User: My target is EbsC, a putative Cys-tRNA(Pro)/Cys-tRNA(Cys) deacylase from Enterococcus faecalis: MAKKKTQQKTNAMRMVEQHKVPYKEYEFAWSEDHLSAESVAESLGIEKGRIFKTLVTVGNKTGPVVAVIPGNQELDLKKLAKASGNKKVEMLHLKDLEATTGYIRGGCSPIGMKKQFPTYLAEEAQQYSAIIVSAGKRGMQIELAPEAILSLTNGQFAEITTKE

The starting design is this 74-residue minibinder: QKLPREYSDAEENAINYFFQSYDFSPFSASDMDNPRIRRRLVRQLLRFLRNSKRGRNVTLTEEDAVEVFRYYLQ

Predicted starting complex, target first:
Amino acid sequence: MAKKKTQQKTNAMRMVEQHKVPYKEYEFAWSEDHLSAESVAESLGIEKGRIFKTLVTVGNKTGPVVAVIPGNQELDLKKLAKASGNKKVEMLHLKDLEATTGYIRGGCSPIGMKKQFPTYLAEEAQQYSAIIVSAGKRGMQIELAPEAILSLTNGQFAEITTKE
Amino acid sequence: QKLPREYSDAEENAINYFFQSYDFSPFSASDMDNPRIRRRLVRQLLRFLRNSKRGRNVTLTEEDAVEVFRYYLQ
Repeated sequence: MAKKKTQQKTNAMRMVEQHKVPYKEYEFAWSEDHLSAESVAESLGIEKGRIFKTLVTVGNKTGPVVAVIPGNQELDLKKLAKASGNKKVEMLHLKDLEATTGYIRGGCSPIGMKKQFPTYLAEEAQQYSAIIVSAGKRGMQIELAPEAILSLTNGQFAEITTKE
Repeated sequence: QKLPREYSDAEENAINYFFQSYDFSPFSASDMDNPRIRRRLVRQLLRFLRNSKRGRNVTLTEEDAVEVFRYYLQ
């Protein structure tokens, strides 16, 4: 097994490799044409429901709560509050994202944050053998099994999208 | 720098959701001086608010949207 000597690894990639989790890397040009998970999926020829965005909230009882949902769906804050044992969750202010997670916007992975936060993966992930999330760096995604993401984050599946 | 006015909890949630969902870091606050870029970005935020369940009952003027972008792109 030969390692690429020039590759810089994010915390997310390091954890995935250390736990010997199978994964694929996808690179895309970081530009004004790829502002959302959906546009990234289109550029990579990936089904839009397989690419997931990471959203960070703050619960009134728990502090930060991480939600991982399909890029083409919306987070339901009331459902997330119930799943996480909070009365209320609010979106984390964008200016606090890096200080909270250790990742910059456009590079926020659910894997390898500064601290372990309660993490909830949308149940929609269960229909796929692999889903795509940020690698923790702009222009880079990783594809791995939903169960592997839960293992690496001590997270759980939950009903957290605004279906109907 | 602070936003030009105080926003409600619903407004802040919708705005922060929008900026976590879309990565506008290729743009800078000075890009809001370019009328073409300004129009594009403002339309994207206002359209999101109109169509999103998170944005229900959240309405920003075009002027508010410009100031929100100037704040978040700093």

How does it sit on the target?

Model: The binder's first helix lies against target residues including Leu55, Leu75, Met91 and Leu94. The loop after it meets the target's Trp30, Leu35 and Arg138, while a later loop runs past the target's Glu74 and Leu77. All structures and binding changes here are predictions, not measurements.

User: What does a variant with Ser25Gln and Arg40Tyr do?

Model: It is predicted to impair binding. Binder loop residue 25 loses its hydrogen bond to target Arg138, and residue 40, in the third helix, trades a bond to the target's Glu32 backbone for contact with Leu35. The whole binder also shifts, so neither mutation can be blamed alone. The starting design remains the current lead.

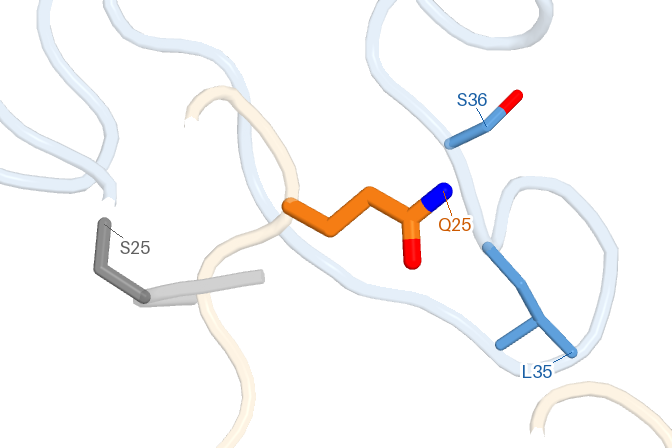
Ser25Gln near target Leu35 and Ser36, with the old binder laid onto the new pose, the old side chain gray, the new one orange and target residues blue. Throughout, dashed lines are the polar contacts of just the one model drawn; some don't hold up in repeat predictions, and the text doesn't count them.

User: And Glu12Met with Arg40Phe?

Model: This pair is predicted to improve binding slightly, and becomes the current lead. Binder Phe40 rests against target Glu32 instead of bonding to its backbone, while residue 12, in the first helix, only grazes target His93 either way. The binder's Asp23 and Phe27 gain contacts with target Trp30, so their loop may be better seated.

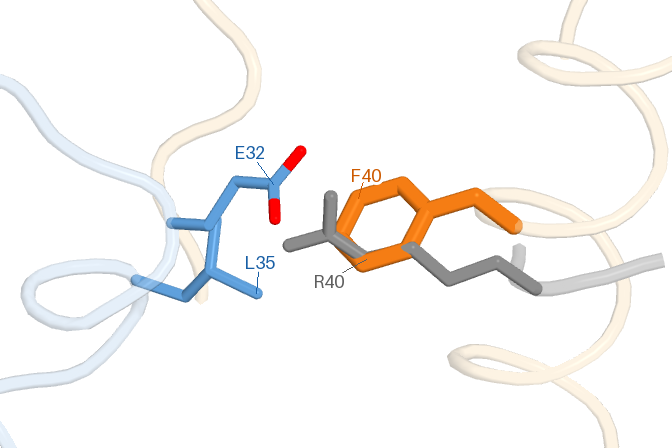
Arg40Phe beside target Glu32 and Leu35.

User: What about Ser25Trp alone?

Model: The mutation is predicted to impair binding and is dropped. Both side chains lie against target Arg138, so the large indole gains no new partner. Binder Asn13 and Tyr17 lose packing against target Met91 and Leu75, respectively, suggesting that bulk in this loop disturbs the first helix.

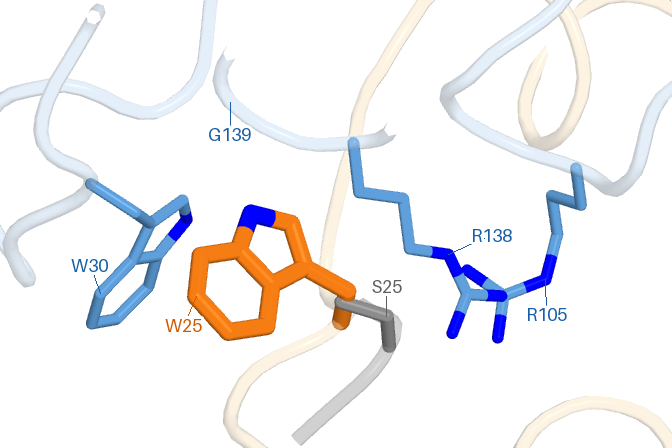
Ser25Trp among target Trp30, Arg105, Arg138 and Gly139.

User: How does Tyr17Val with Pro26Trp fare?

Model: Impaired binding is predicted, so the current lead stands. From the first helix, binder Tyr17 touches the target's Leu55, Leu75 and Met91 and hydrogen bonds to its Lys53 and Leu75 backbone. The short valine reaches only Met91. In the binder's loop, Trp26 covers more of the target than proline did, including Arg138, but apparently cannot compensate.

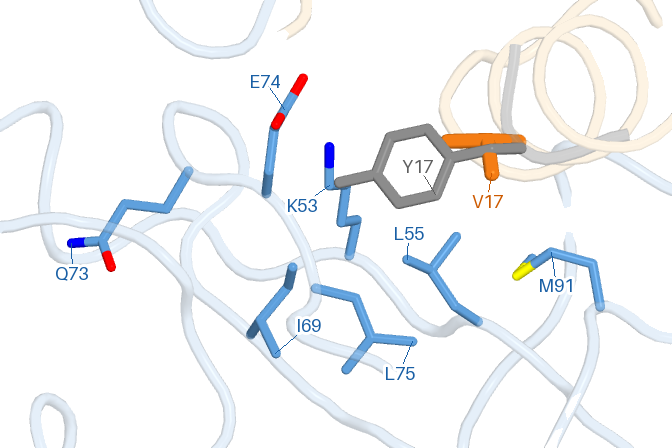
Tyr17Val with target residues including Lys53, Leu55, Leu75 and Met91.

User: What happens with Arg54Met?

Model: It is predicted to improve binding and joins the current lead. This binder loop residue gives up a hydrogen bond to the target's Leu75 backbone, but keeps its own backbone bond to target Glu74 and its contact with Leu77. An uncharged, hydrophobic side chain probably suits that leucine better and costs less to remove from water.

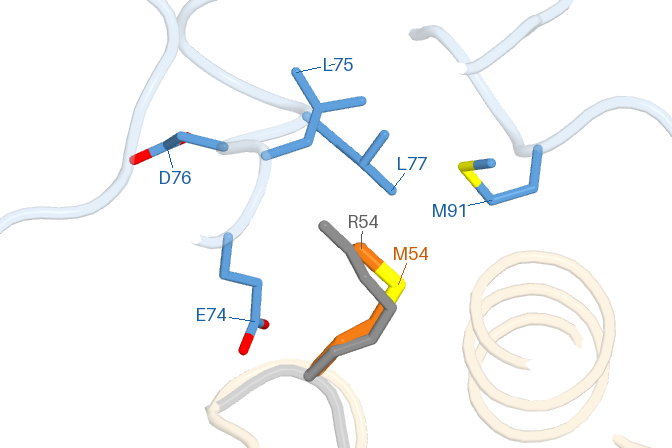
Arg54Met near target Glu74, Leu75 and Leu77.

User: And Asn13Tyr together with Lys53Phe?

Model: Together they are predicted to impair binding, and neither is kept. In the binder's first helix, Tyr13 lacks asparagine's hydrogen bond to the target's Met91 backbone. Binder loop residue 53 gains packing against target Glu74 but loses a bond to the target's Lys163 backbone. The rings seem a poor exchange for those polar contacts.

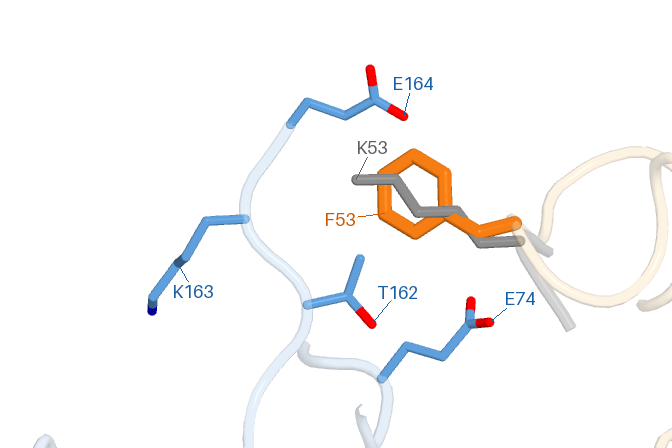
Lys53Phe with target Glu74, Thr162, Lys163 and Glu164.

User: What does Asp9Ser do?

Model: Predicted binding is essentially unchanged, so Asp9 stays in the binder's first helix. It forms a salt bridge with target Lys88 but sits near the like charge of target Glu90. Serine hydrogen bonds to Glu90 instead, and that gain may simply offset the lost bridge.

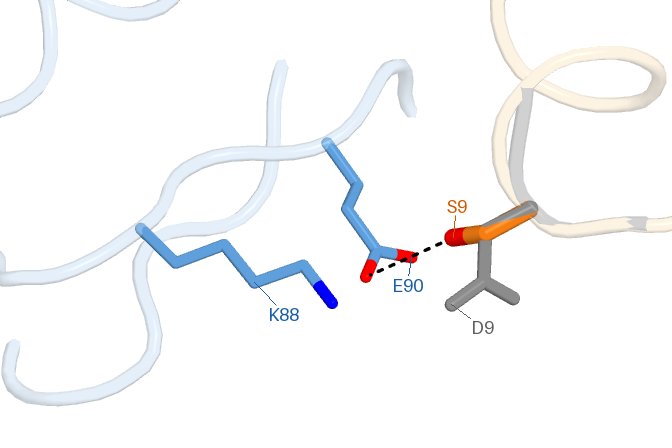
Asp9Ser beside target Lys88 and Glu90.

User: How about Phe24Val with Glu62Asp?

Model: A slight improvement in binding is predicted, making this variant the current lead. The smaller Val24 still touches target Leu35, while its binder loop neighbours Asp23 and Pro26 gain a salt bridge and packing, respectively, with target Arg138. Binder residue 62, in the fourth helix, has no lasting target contact in either form. A better loop fit is plausible, though neither mutation is tested alone.

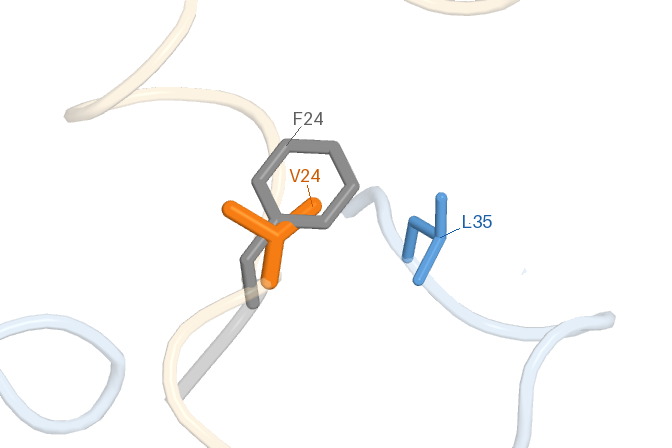
Phe24Val next to target Leu35.

User: What comes of Tyr22Phe and Met54Asn?

Model: They are predicted to impair binding slightly and are set aside. Binder loop residue 22 touches target Leu35 and Ser36 with or without its hydroxyl. Binder Asn54 adds hydrogen bonds to the target's Glu74 and Leu75 backbone but lets go of Leu77, hinting that hydrophobic contact is worth more here than extra polar bonds.

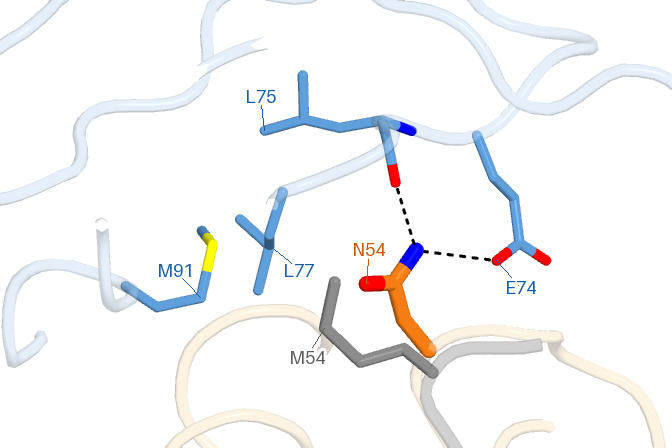
Met54Asn among target Glu74, Leu75, Leu77 and Met91.

User: And Phe19Tyr with Gln20Val?

Model: This variant is predicted to impair binding severely, so it is not kept. Both positions are in the binder's first helix, and residue 19 retains its contact with target Leu94. Binder Gln20 hydrogen bonds to the target backbone at Val56 and Leu92, whereas valine merely touches target Leu55. Leaving those backbone groups without their amide partner is the likeliest cause.

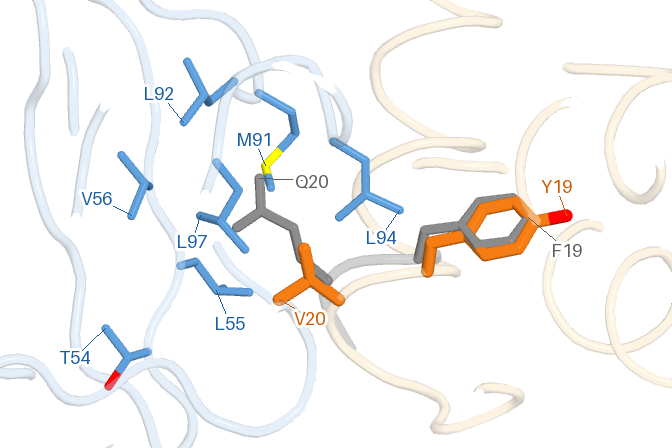
Gln20Val and Phe19Tyr with target residues including Leu55, Val56, Leu92 and Leu94.

User: What if Ser25Gln is paired with Phe40Asn?

Model: The prediction is impaired binding, and the current lead holds. Binder residue 25 moves its hydrogen bond from target Arg138 to Arg105. Binder Phe40 rests on target Glu32 and Leu35 in the current lead, but the small, polar asparagine scarcely reaches Glu32. Either change could contribute.

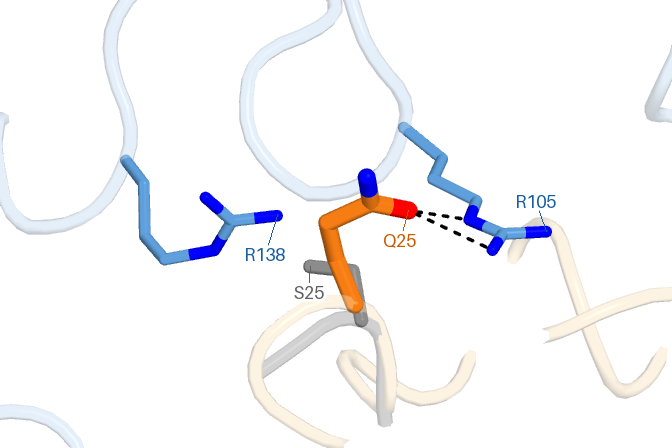
Ser25Gln beside target Arg105 and Arg138.

User: How do Tyr71Gln and Gln74Trp compare?

Model: They leave predicted binding about the same and are not adopted. In the binder's fourth helix, residue 71 loses its packing and backbone bond with target Lys95, while the previously free terminal residue now lays a tryptophan against target Arg105. Loss and gain may cancel.

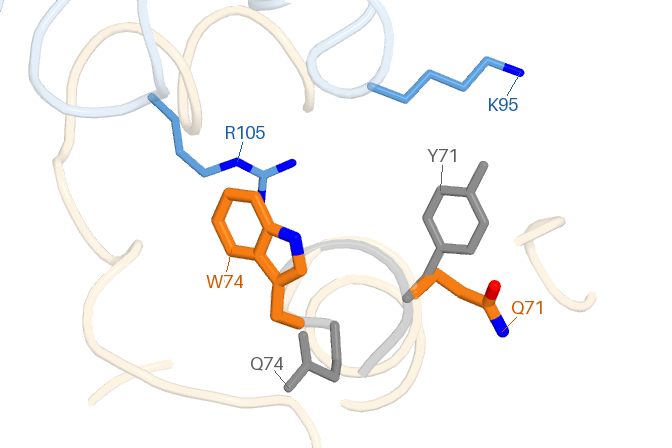
Tyr71Gln and Gln74Trp with target Lys95 and Arg105.

User: What about Asn13Ile with Ser21Tyr?

Model: That combination is predicted to impair binding greatly and is discarded. Binder Ile13 cannot make asparagine's bond to the target's Met91 backbone and only brushes Leu77 and Met91. Further along the same helix, Tyr21 replaces a lightly touching serine and bonds to target Lys53 and the Gly71 backbone. The lost asparagine bond may outweigh these gains, or the ring may crowd the interface.

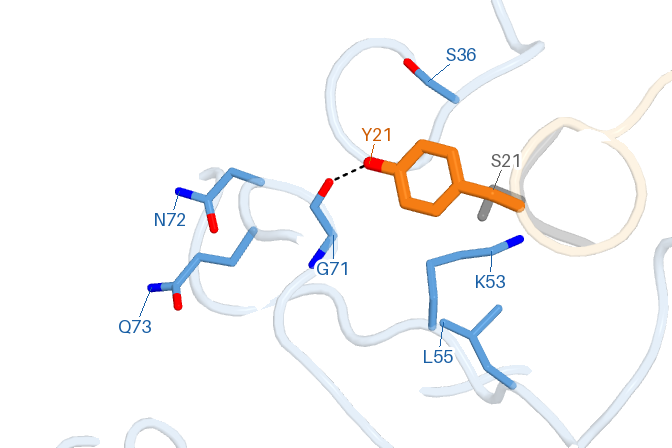
Ser21Tyr with target residues including Lys53, Leu55 and Gly71.

User: And Phe27Leu?

Model: No appreciable change in binding is predicted, so the binder keeps Phe27. Leucine in this loop position holds on to target Trp30 but loses Glu32, which suggests that a smaller hydrophobic side chain is enough.

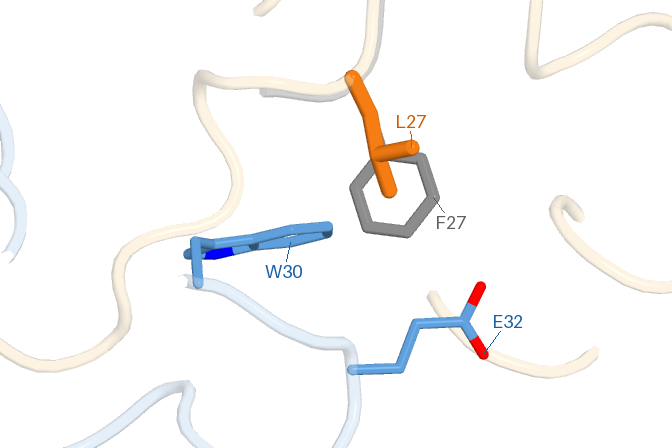
Phe27Leu near target Trp30 and Glu32.

User: What does Ser52Thr do?

Model: Binding is predicted to stay level, and the current lead is unchanged. Threonine's extra methyl group gives this binder loop position fuller contact with target Glu74, which serine only skims, but the contact brings no evident benefit.

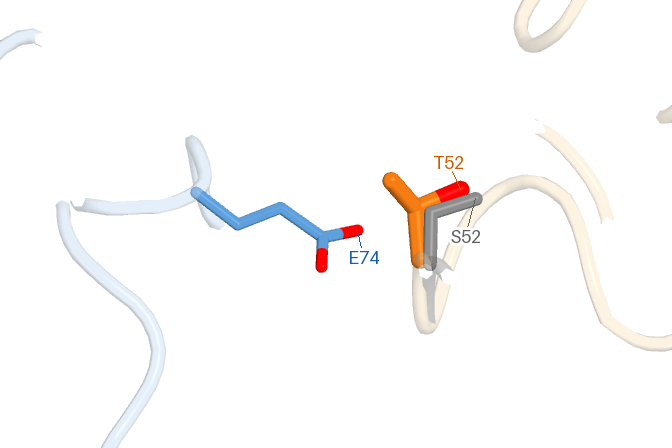
Ser52Thr beside target Glu74.

User: Which design is best overall?

Model: The variant carrying Glu12Met, Phe24Val, Arg40Phe, Arg54Met and Glu62Asp is predicted to improve binding greatly over the start, and its interface is modelled with confidence. Its sequence is: QKLPREYSDAEMNAINYFFQSYDVSPFSASDMDNPRIRRFLVRQLLRFLRNSKMGRNVTLTDEDAVEVFRYYLQ

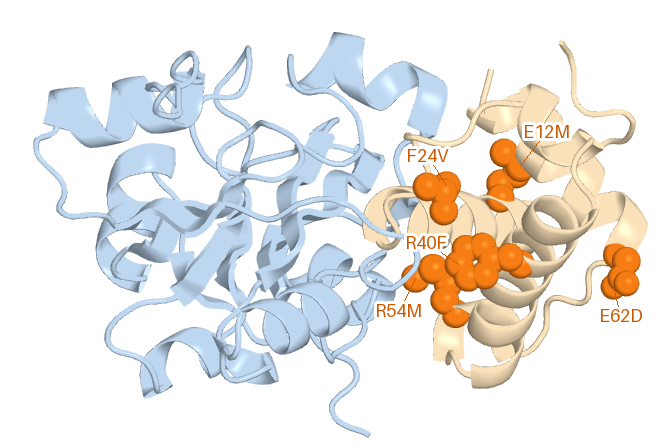
The whole final complex, with the target pale blue, the binder pale orange and side chains that differ from the start as orange spheres.

User: So what does this target want from a binder?

Model: The predictions favor a first helix whose side chains hydrogen bond to the target's backbone: binder Asn13 to target Met91, Tyr17 to Leu75, and Gln20 to Val56 and Leu92. Amides suit positions 13 and 20, and tyrosine at 17 supplies both packing and a hydroxyl. Every variant replacing one of these is predicted to impair binding, although each carries a second mutation.

They also favor methionine at binder position 54 against target Leu77 and, less certainly, phenylalanine at 40 against target Glu32 and Leu35. In the loop after the first helix, they favor binder Asp23 and a small Ser25 facing target Arg138, with valine sufficient at 24. Binder positions 9, 27 and 52 tolerate the substitutions tried. What the predictions discourage is bulk at 25, a short polar side chain at 40 or 54, and trading the first helix's hydrogen bonds for hydrophobic contact.